# Substitutions in an antibody Fv against a Thermococcus Mrr domain protein

The target was the restriction endonuclease type IV Mrr domain-containing protein from Thermococcus.

Target sequence: MEGFKIKIKALTNEIIEISEMMGFKAVKELFTRDGARIDLAILKENEKILAIEFENSYKWIKQRVLYNAIKAHRDGFNRLWIVYPFNNKPLKNSWVGSFIEELGVEIEVVHPKEIGKKLKEFLKSL

Starting Fv, numbered sequentially along each chain: VH: EVQLVQSGAEVKKPGSSVKVSCKASGYVSTYGRVSWVRQAPGQGLEWMGEIRELTDKTYYAQKFQGRVTITADESTSTAYMELSSLRSEDTAVYYCARTYIYGPTILHYWGQGTLVTVSS VL: NFMLTQPHSVSESPGKTVTISCTRSSGSIGSNDVQWYQQRPGSAPTTVIYRNSNRPSGVPDRFSGSIDSSSNSASLTISGLKTEDEADYYCQSYDSSLKAYVFGGGTKLTVL

Modelled complex:
């Protein structure tokens, strides 16, 4: 668990570097109106492109992901990536899926090893 | 450079079924929504239904309820649409489409289309 | 259930401006975002307007979109018409109660 916290700092820096090199702005710990925080946000000018939340535990993952989707929705993000280092599929056949769909947030579960490649591919598609 | 690549054209007899595939390459969300839209010769776009990959729930236009089945295989990034009890009026180009970053009801990524011809 | 009604065809000269309407039959046009698609013969549709008035990257700024609550309609406006703009144009909205996408009937734009 300790090495994972260090990896989150490195992943954050990697995400910021990729985003800024491609003409996007990255904001750490984006503050919402009601005091919640989004771990990392990707913006372009005034457009909210992507919310990113790091989840380093499988425990309570369904509840934590639902909370993250609510945060993204409230702050105007239509896309959320959950960075999740485990191989299980936390949202597949989950009870929280229907609630996330009602919010209109498109969610992705991304492994830390894949984040750099997937982010580049995603930002190129814009 | 997101691409949706559909299976090739098909010629079918009335009463049979057709299954069209739609494979994604490049970035698309694996928990996104995949819609199927058809276009008869000289006609407009007609939404058939969608699958929401997060829940595996499907929603179909009333006109196609009972004849269409939409599925997805996330391991291969491929969605499928199967239309049964084919009639000559089902002759159309069938498109798959995936949702855009800026909203879940925006169909932005489109496949090349699959012509399905139904004739005796 | 609501329908989106578009004129069947419109035409205009190069360099001029054309507006294509999309009228919603019931409920408010503002209840769900409106998209506009361009489709050239033999090709898949492409997005020219999303969320009423936004352009995807690569769409020229001579394409604009708006909604008007008094006429319960959306409009696609193309200024400085070019021959390459000749295509079919579709509006699209969403019915939240039926969880269904709704397309307009389409408009053939001819650039003379």
């Amino acid at each position: 668990m300790e090495g994972f916290k260090i990896k989150i700092k490195a992943l954050t820096n990697e995400i910021i570097e990729i985003s800024e090199m491609m003409g996007f702005k990255a904001v750490k710990e984006l503050f919402t109106r009601d005091g919640a925080r989004i771990d990392l946000a990707i913006l372009k000018e005034n457009e909210k492109i992507l919310a990113i939340e790091f989840e380093n535990s499988y425990k309570w993952i369904k509840q934590r992901v639902l909370y993250n989707a609510i945060k993204a929705h409230r702050d105007g993000f239509n896309r959320l990536w959950i960075v999740y280092p485990f191989n299980n599929k936390p949202l597949k056949n989950s009870w929280v899926g229907s609630f996330i769909e009602e919010l209109g947030v498109e969610i992705e579960v991304v492994h830390p090893k894949e984040i750099g490649k997937k982010l580049k591919e995603f930002l190129k598609s814009l | 450079e997101v691409q949706l690549v559909q299976s090739g054209a098909e010629v079918k007899k009335p009463g049979s079924s057709v299954k069209v595939s739609c494979k994604a390459s490049g970035y698309v969300s694996t928990y996104g929504r995949v819609s199927w839209v058809r276009q008869a010769p000289g006609q407009g776009l007609e939404w058939m239904g969608e699958i929401r990959e997060l829940t595996d729930k499907t929603y179909y236009a009333q006109k196609f309820q009972g004849r269409v089945t939409i599925t997805a295989d996330e391991s291969t990034s491929t969605a499928y649409m199967e239309l049964s009890s084919l009639r000559s009026e089902d002759t159309a180009v069938y498109y798959c489409a995936r949702t855009y970053i800026y909203g879940p009801t925006i169909l932005h990524y489109w496949g090349q289309g699959t012509l399905v011809t139904v004739s005796s | 259930n609501f329908m989106l009604t578009q004129p069947h065809s419109v035409s205009e000269s190069p360099g001029k401006t054309v507006t294509i309407s999309c009228t919603r039959s019931s409920g408010s046009i503002g209840s769900n975002d409106v998209q506009w698609y361009q489709q050239r013969p033999g090709s898949a549709p492409t997005t020219v307007i999303y969320r009423n008035s936004n352009r995807p990257s690569g769409v020229p700024d001579r394409f604009s979109g708006s909604i008007d609550s008094s006429s319960n309609s959306a409009s696609l406006t193309i200024s400085g018409l070019k021959t390459e703009d000749e295509a079919d144009y579709y509006c699209q909205s969403y019915d939240s109660s039926l969880k269904a996408y709704v397309f307009g009937g389409g408009t053939k734009l001819t650039v003379l």

Every structure and binding effect described here was predicted by computation, not measured.

## Round 1: heavy-chain Y31V

Y31V shortened heavy-chain Tyr31, which lay against target Ile107, Glu108 and Val109. Predicted binding was greatly reduced. No reliable complex emerged, perhaps because valine could not cover the surface that the ring had.

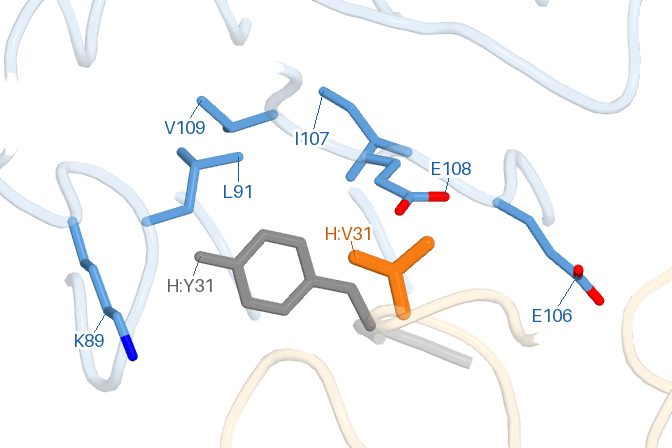
Heavy-chain Y31V, with the old side chain gray, the new one orange and target residues, including Ile107, Glu108 and Val109, blue. The close-ups each come from a single predicted structure, whose polar contacts are dashed; the discussion ignores those that don't recur across predictions.

## Round 2: heavy-chain S29K

Heavy-chain Ser29, hydrogen-bonded to target Glu108, became lysine. The substitution was computed to be unfavorable. The variant could not be placed confidently; lysine's length may have outweighed any attraction to nearby glutamates.

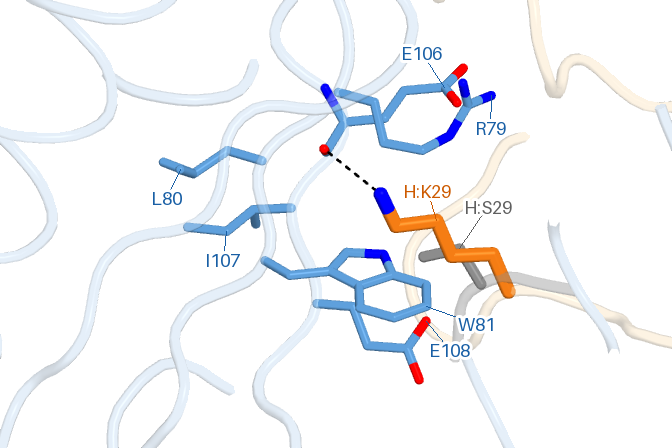
Heavy-chain S29K beside target Glu106 and Glu108.

## Round 3: heavy-chain E53L

E53L replaced heavy-chain Glu53, which had no stable target contact. It was expected to enhance affinity greatly and entered the working design. Leu53 hydrogen-bonded through its backbone to target Lys92, and heavy-chain Ser29 gained a bond to target Glu106, although heavy-chain Arg52 lost its salt bridge to target Glu101. Since leucine's contact used only the backbone, the benefit may have come from settling the loop or removing negative charge near an acidic surface.

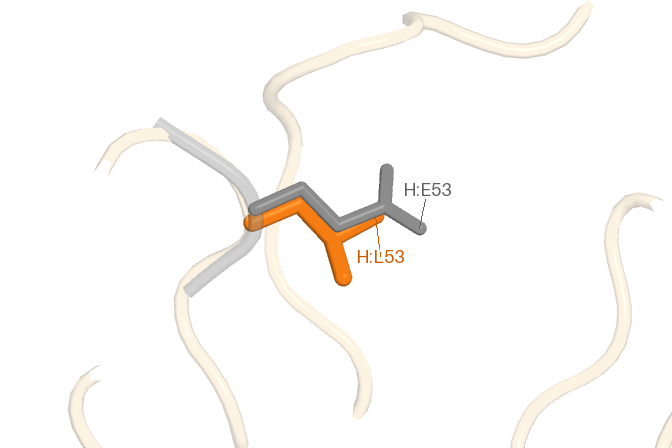
Heavy-chain E53L, with no target residue close enough to draw.

## Round 4: heavy-chain Y31W and I101Q

Heavy-chain Tyr31, resting on target Ile107, became tryptophan, while heavy-chain Ile101, nestled among target Ile49, Arg79, Phe122 and Leu126, became glutamine. The pair scored far below the working design. No dependable pose was found. An oversized ring or a polar amide in a largely hydrophobic patch could have been responsible.

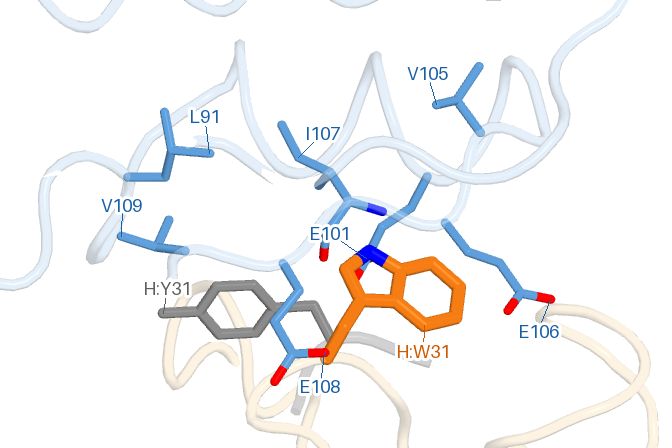
Heavy-chain Y31W near target Ile107, Glu108 and Val109.

## Round 5: heavy-chain P104Q and light-chain K99N

These substitutions replaced heavy-chain Pro104, which sat against target Gly104, and light-chain Lys99, which formed a salt bridge with target Glu102. Together they were predicted to be very harmful. The binding mode became uncertain, possibly through lost loop rigidity, lost charge pairing or both.

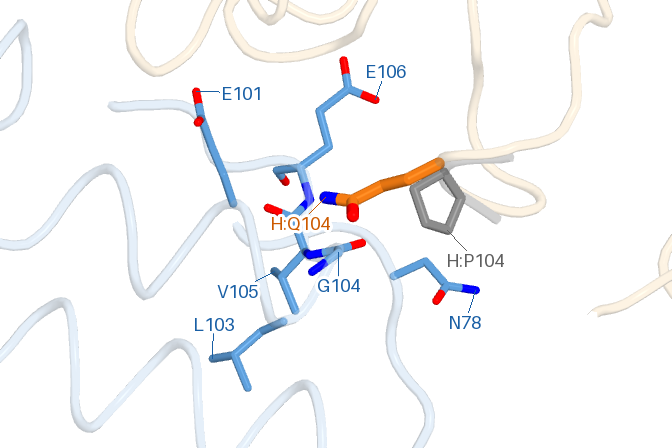
Heavy-chain P104Q, overlaid on the earlier design's pose, near target Asn78, Gly104 and Glu106.

## Round 6: heavy-chain S29G and I101R

Heavy-chain Ser29, now bonded to target Glu106 and Glu108, became glycine, and heavy-chain Ile101, in the hydrophobic patch, became arginine. Predicted binding was reduced. Gly29 only grazed target Glu108, while Arg101 lay against target Ser125 and bonded to its backbone. That bond probably could not repay the lost hydroxyl and nonpolar contacts.

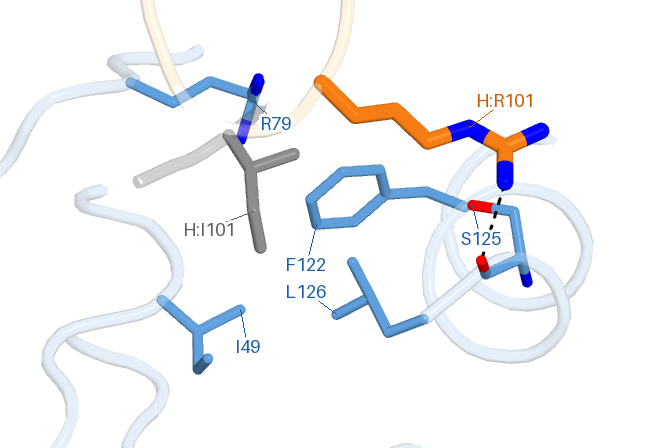
Heavy-chain I101R with target Phe122, Ser125 and Leu126.

## Round 7: heavy-chain D56Q and light-chain Y50N

This round altered heavy-chain Asp56, salt-bridged to target Lys92, and light-chain framework residue Tyr50, which brushed target Glu47. The combination was computed to be unfavorable. Neither replacement held a steady contact. The lost salt bridge seemed the likelier cause, though it was not tested alone.

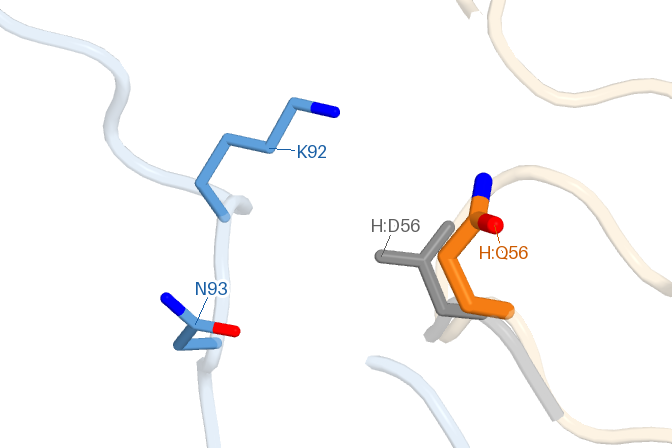
Heavy-chain D56Q beside target Lys92 and Asn93.

## Round 8: heavy-chain Y100G and I101P

In CDR-H3, heavy-chain Tyr100, which scarcely reached target Arg79, became glycine, and its neighbor Ile101, against target Ile49, Arg79, Phe122 and Leu126, became proline. Predicted binding was greatly improved, and both were carried forward.

Both new residues hydrogen-bonded through their backbones to target Arg79, and Pro101 lay against target Phe122, Ser125 and Leu126. Heavy-chain Tyr27 also traded target Trp81 and Phe122 for Lys117. Flexible glycine beside rigid proline may have turned the backbone toward the arginine while preserving nonpolar contact, but neither could be credited separately.

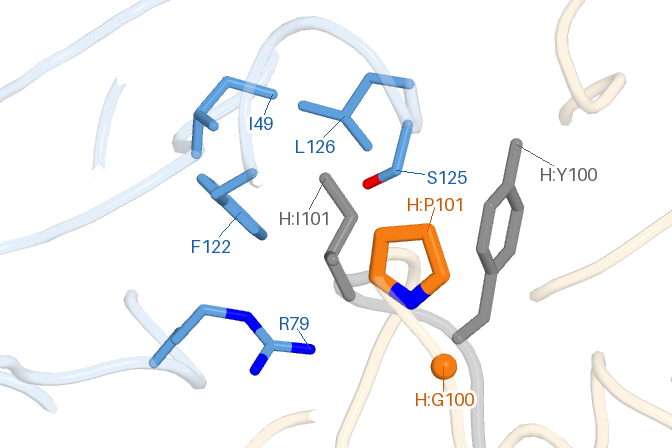
Heavy-chain Y100G and I101P with target Arg79, Phe122, Ser125 and Leu126.

## Round 9: heavy-chain P101K

Lysine replaced heavy-chain Pro101, whose ring met target Phe122, Ser125 and Leu126. This was expected to reduce affinity sharply. Lys101 kept the backbone bond to target Arg79 and added one to the backbone of target Ser125, but the packing disappeared. As with glutamine and arginine, a long polar side chain apparently suited this patch poorly.

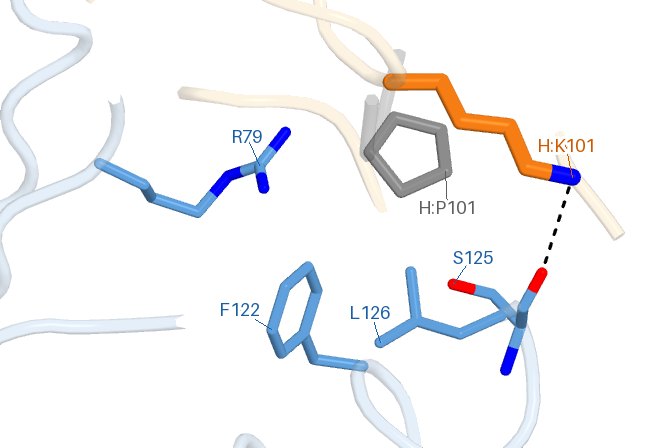
Heavy-chain P101K among target Arg79, Phe122, Ser125 and Leu126.

## Round 10: heavy-chain S29R and L53W

Heavy-chain Ser29, bonded to target Glu106, became arginine, and heavy-chain Leu53, whose backbone bonded to target Lys92, became tryptophan. The variant scored far below the working design. Added bulk at either site was a plausible cause, but there was no trustworthy pose to show it.

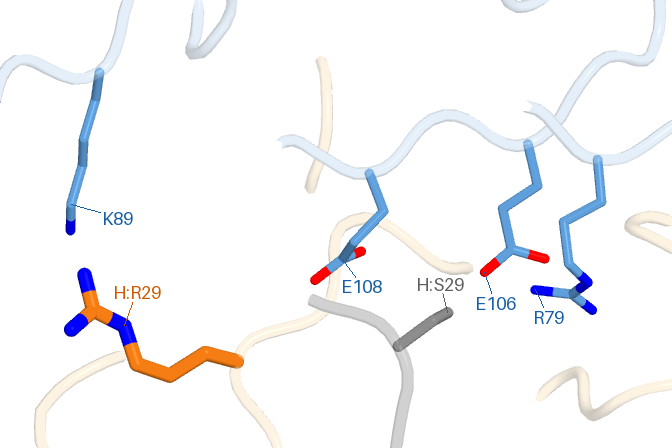
Heavy-chain S29R, overlaid on the earlier design's pose, near target Glu106 and Glu108.

## Round 11: heavy-chain S29R and Y102W

S29R again replaced the heavy-chain serine bonded to target Glu106, this time with tryptophan replacing heavy-chain Tyr102, which leaned on target Leu126. The pair was predicted to be very harmful. Arg29 formed a salt bridge with target Glu106, while Trp102 merely skimmed target Arg79. The new charge pair apparently could not offset the extra bulk or lost packing.

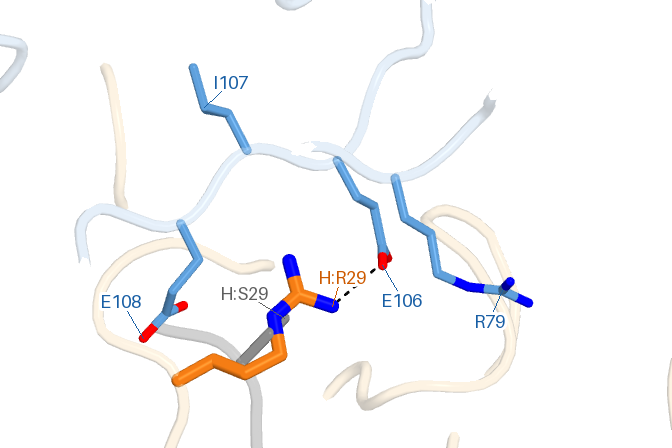
Heavy-chain S29R with target Arg79, Glu106 and Glu108.

## Round 12: heavy-chain R33S and Y109F

Heavy-chain Arg33 and Tyr109, in glancing contact with target Glu101 and Ser125 respectively, became serine and phenylalanine. Predicted binding was reduced. Ser33 only brushed target Glu106, Phe109 had no stable partner, and heavy-chain Ser29 lost its bond to Glu106. Arginine may have supplied longer-range attraction to this acidic surface.

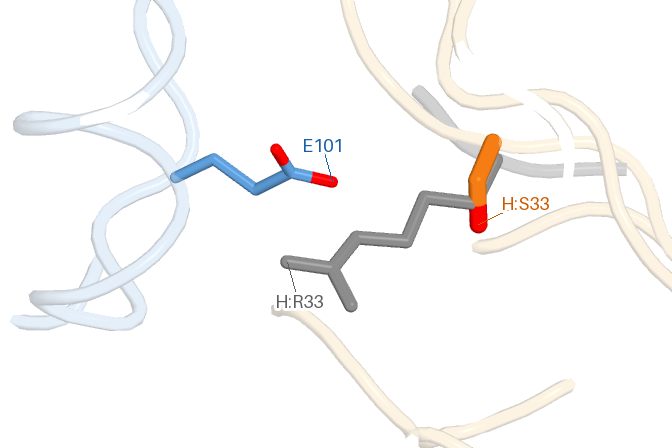
Heavy-chain R33S near target Glu101.

## Round 13: heavy-chain V34I

V34I enlarged heavy-chain Val34, which made no steady target contact. It was predicted to be harmless but offered no gain and was not kept. Ile34 likewise stayed off the target, probably explaining the tolerance.

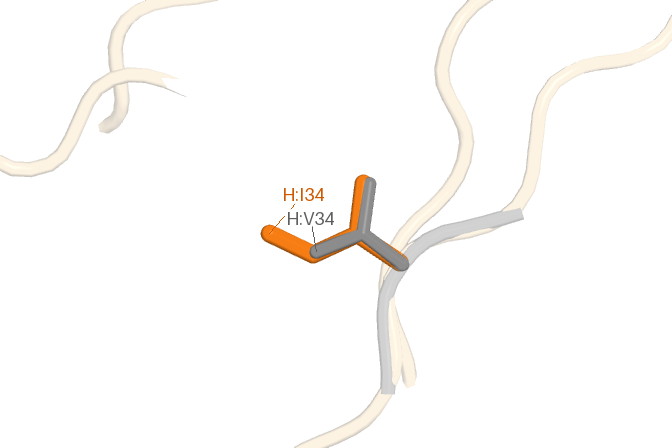
Heavy-chain V34I, with no target residue near enough to show.

## Round 14: heavy-chain Y27H

Histidine replaced heavy-chain Tyr27, which bonded to target Lys117 and lay against it and target Glu121. Predicted binding was essentially unchanged, and tyrosine was retained. His27 both touched and hydrogen-bonded to Glu121, suggesting that either polar ring could serve along this helix.

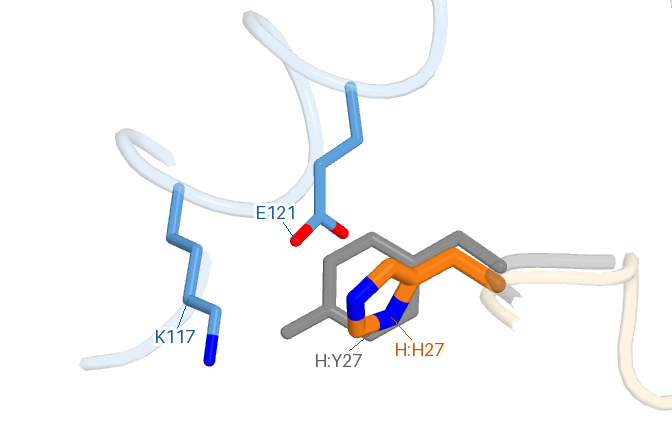
Heavy-chain Y27H beside target Lys117 and Glu121.

## Round 15: heavy-chain P104T

Heavy-chain Pro104, by now against target Asn78, Gly104 and Glu106, became threonine. The variant scored below the working design. Thr104 bonded to the backbone of target Gly104 and still touched Glu106, but lost Asn78. Proline's shape and rigidity probably mattered more than an added hydrogen bond.

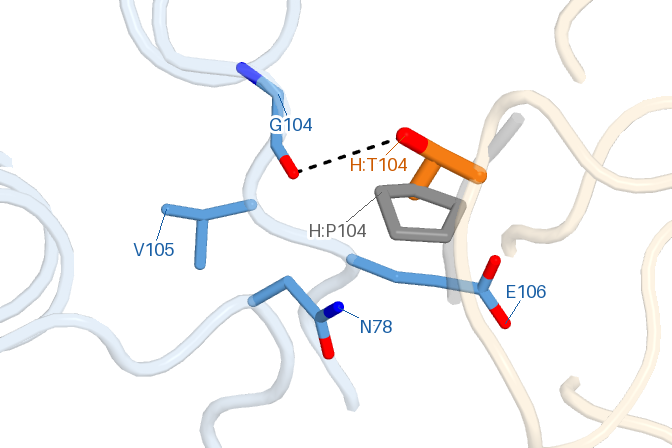
Heavy-chain P104T with target Asn78, Gly104 and Glu106.

## The design with heavy-chain E53L, Y100G and I101P

The best design, from round 8, carried these three substitutions. It scored far above the start, and its interface was predicted with confidence.

Final sequence: VH: EVQLVQSGAEVKKPGSSVKVSCKASGYVSTYGRVSWVRQAPGQGLEWMGEIRLLTDKTYYAQKFQGRVTITADESTSTAYMELSSLRSEDTAVYYCARTGPYGPTILHYWGQGTLVTVSS VL: NFMLTQPHSVSESPGKTVTISCTRSSGSIGSNDVQWYQQRPGSAPTTVIYRNSNRPSGVPDRFSGSIDSSSNSASLTISGLKTEDEADYYCQSYDSSLKAYVFGGGTKLTVL

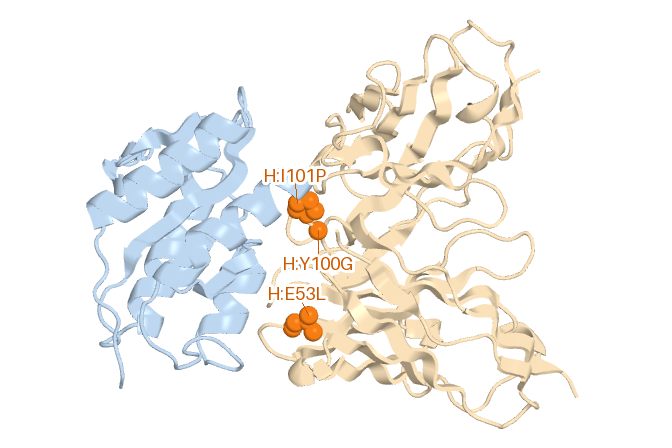
The final complex, with the target pale blue, the binder pale orange and side chains that differ from the start as orange spheres.

In CDR-H3, the predictions favored heavy-chain Gly100 and Pro101 together, offering backbone to target Arg79 and a compact nonpolar ring to target Phe122 and Leu126, with proline also kept at heavy-chain position 104. Along the target strand from Glu106 to Glu108, they favored a small hydrogen-bonding serine at heavy-chain position 29 and tyrosine at 31, while position 27 accepted tyrosine or histidine. Near target Lys92, they preferred leucine to glutamate at heavy-chain position 53 and probably an acidic residue at 56. Heavy-chain Thr30 held target Glu108, and heavy-chain Arg52, Leu54 and Thr55 surrounded target Glu101, though none was varied.

The predictions argued against long polar side chains at heavy-chain positions 29 and 101 and against replacing heavy-chain Tyr31 or Pro104. An added hydrogen bond or salt bridge did not improve predicted binding in variants that gave up the packing of CDR-H3 against the target's hydrophobic patch.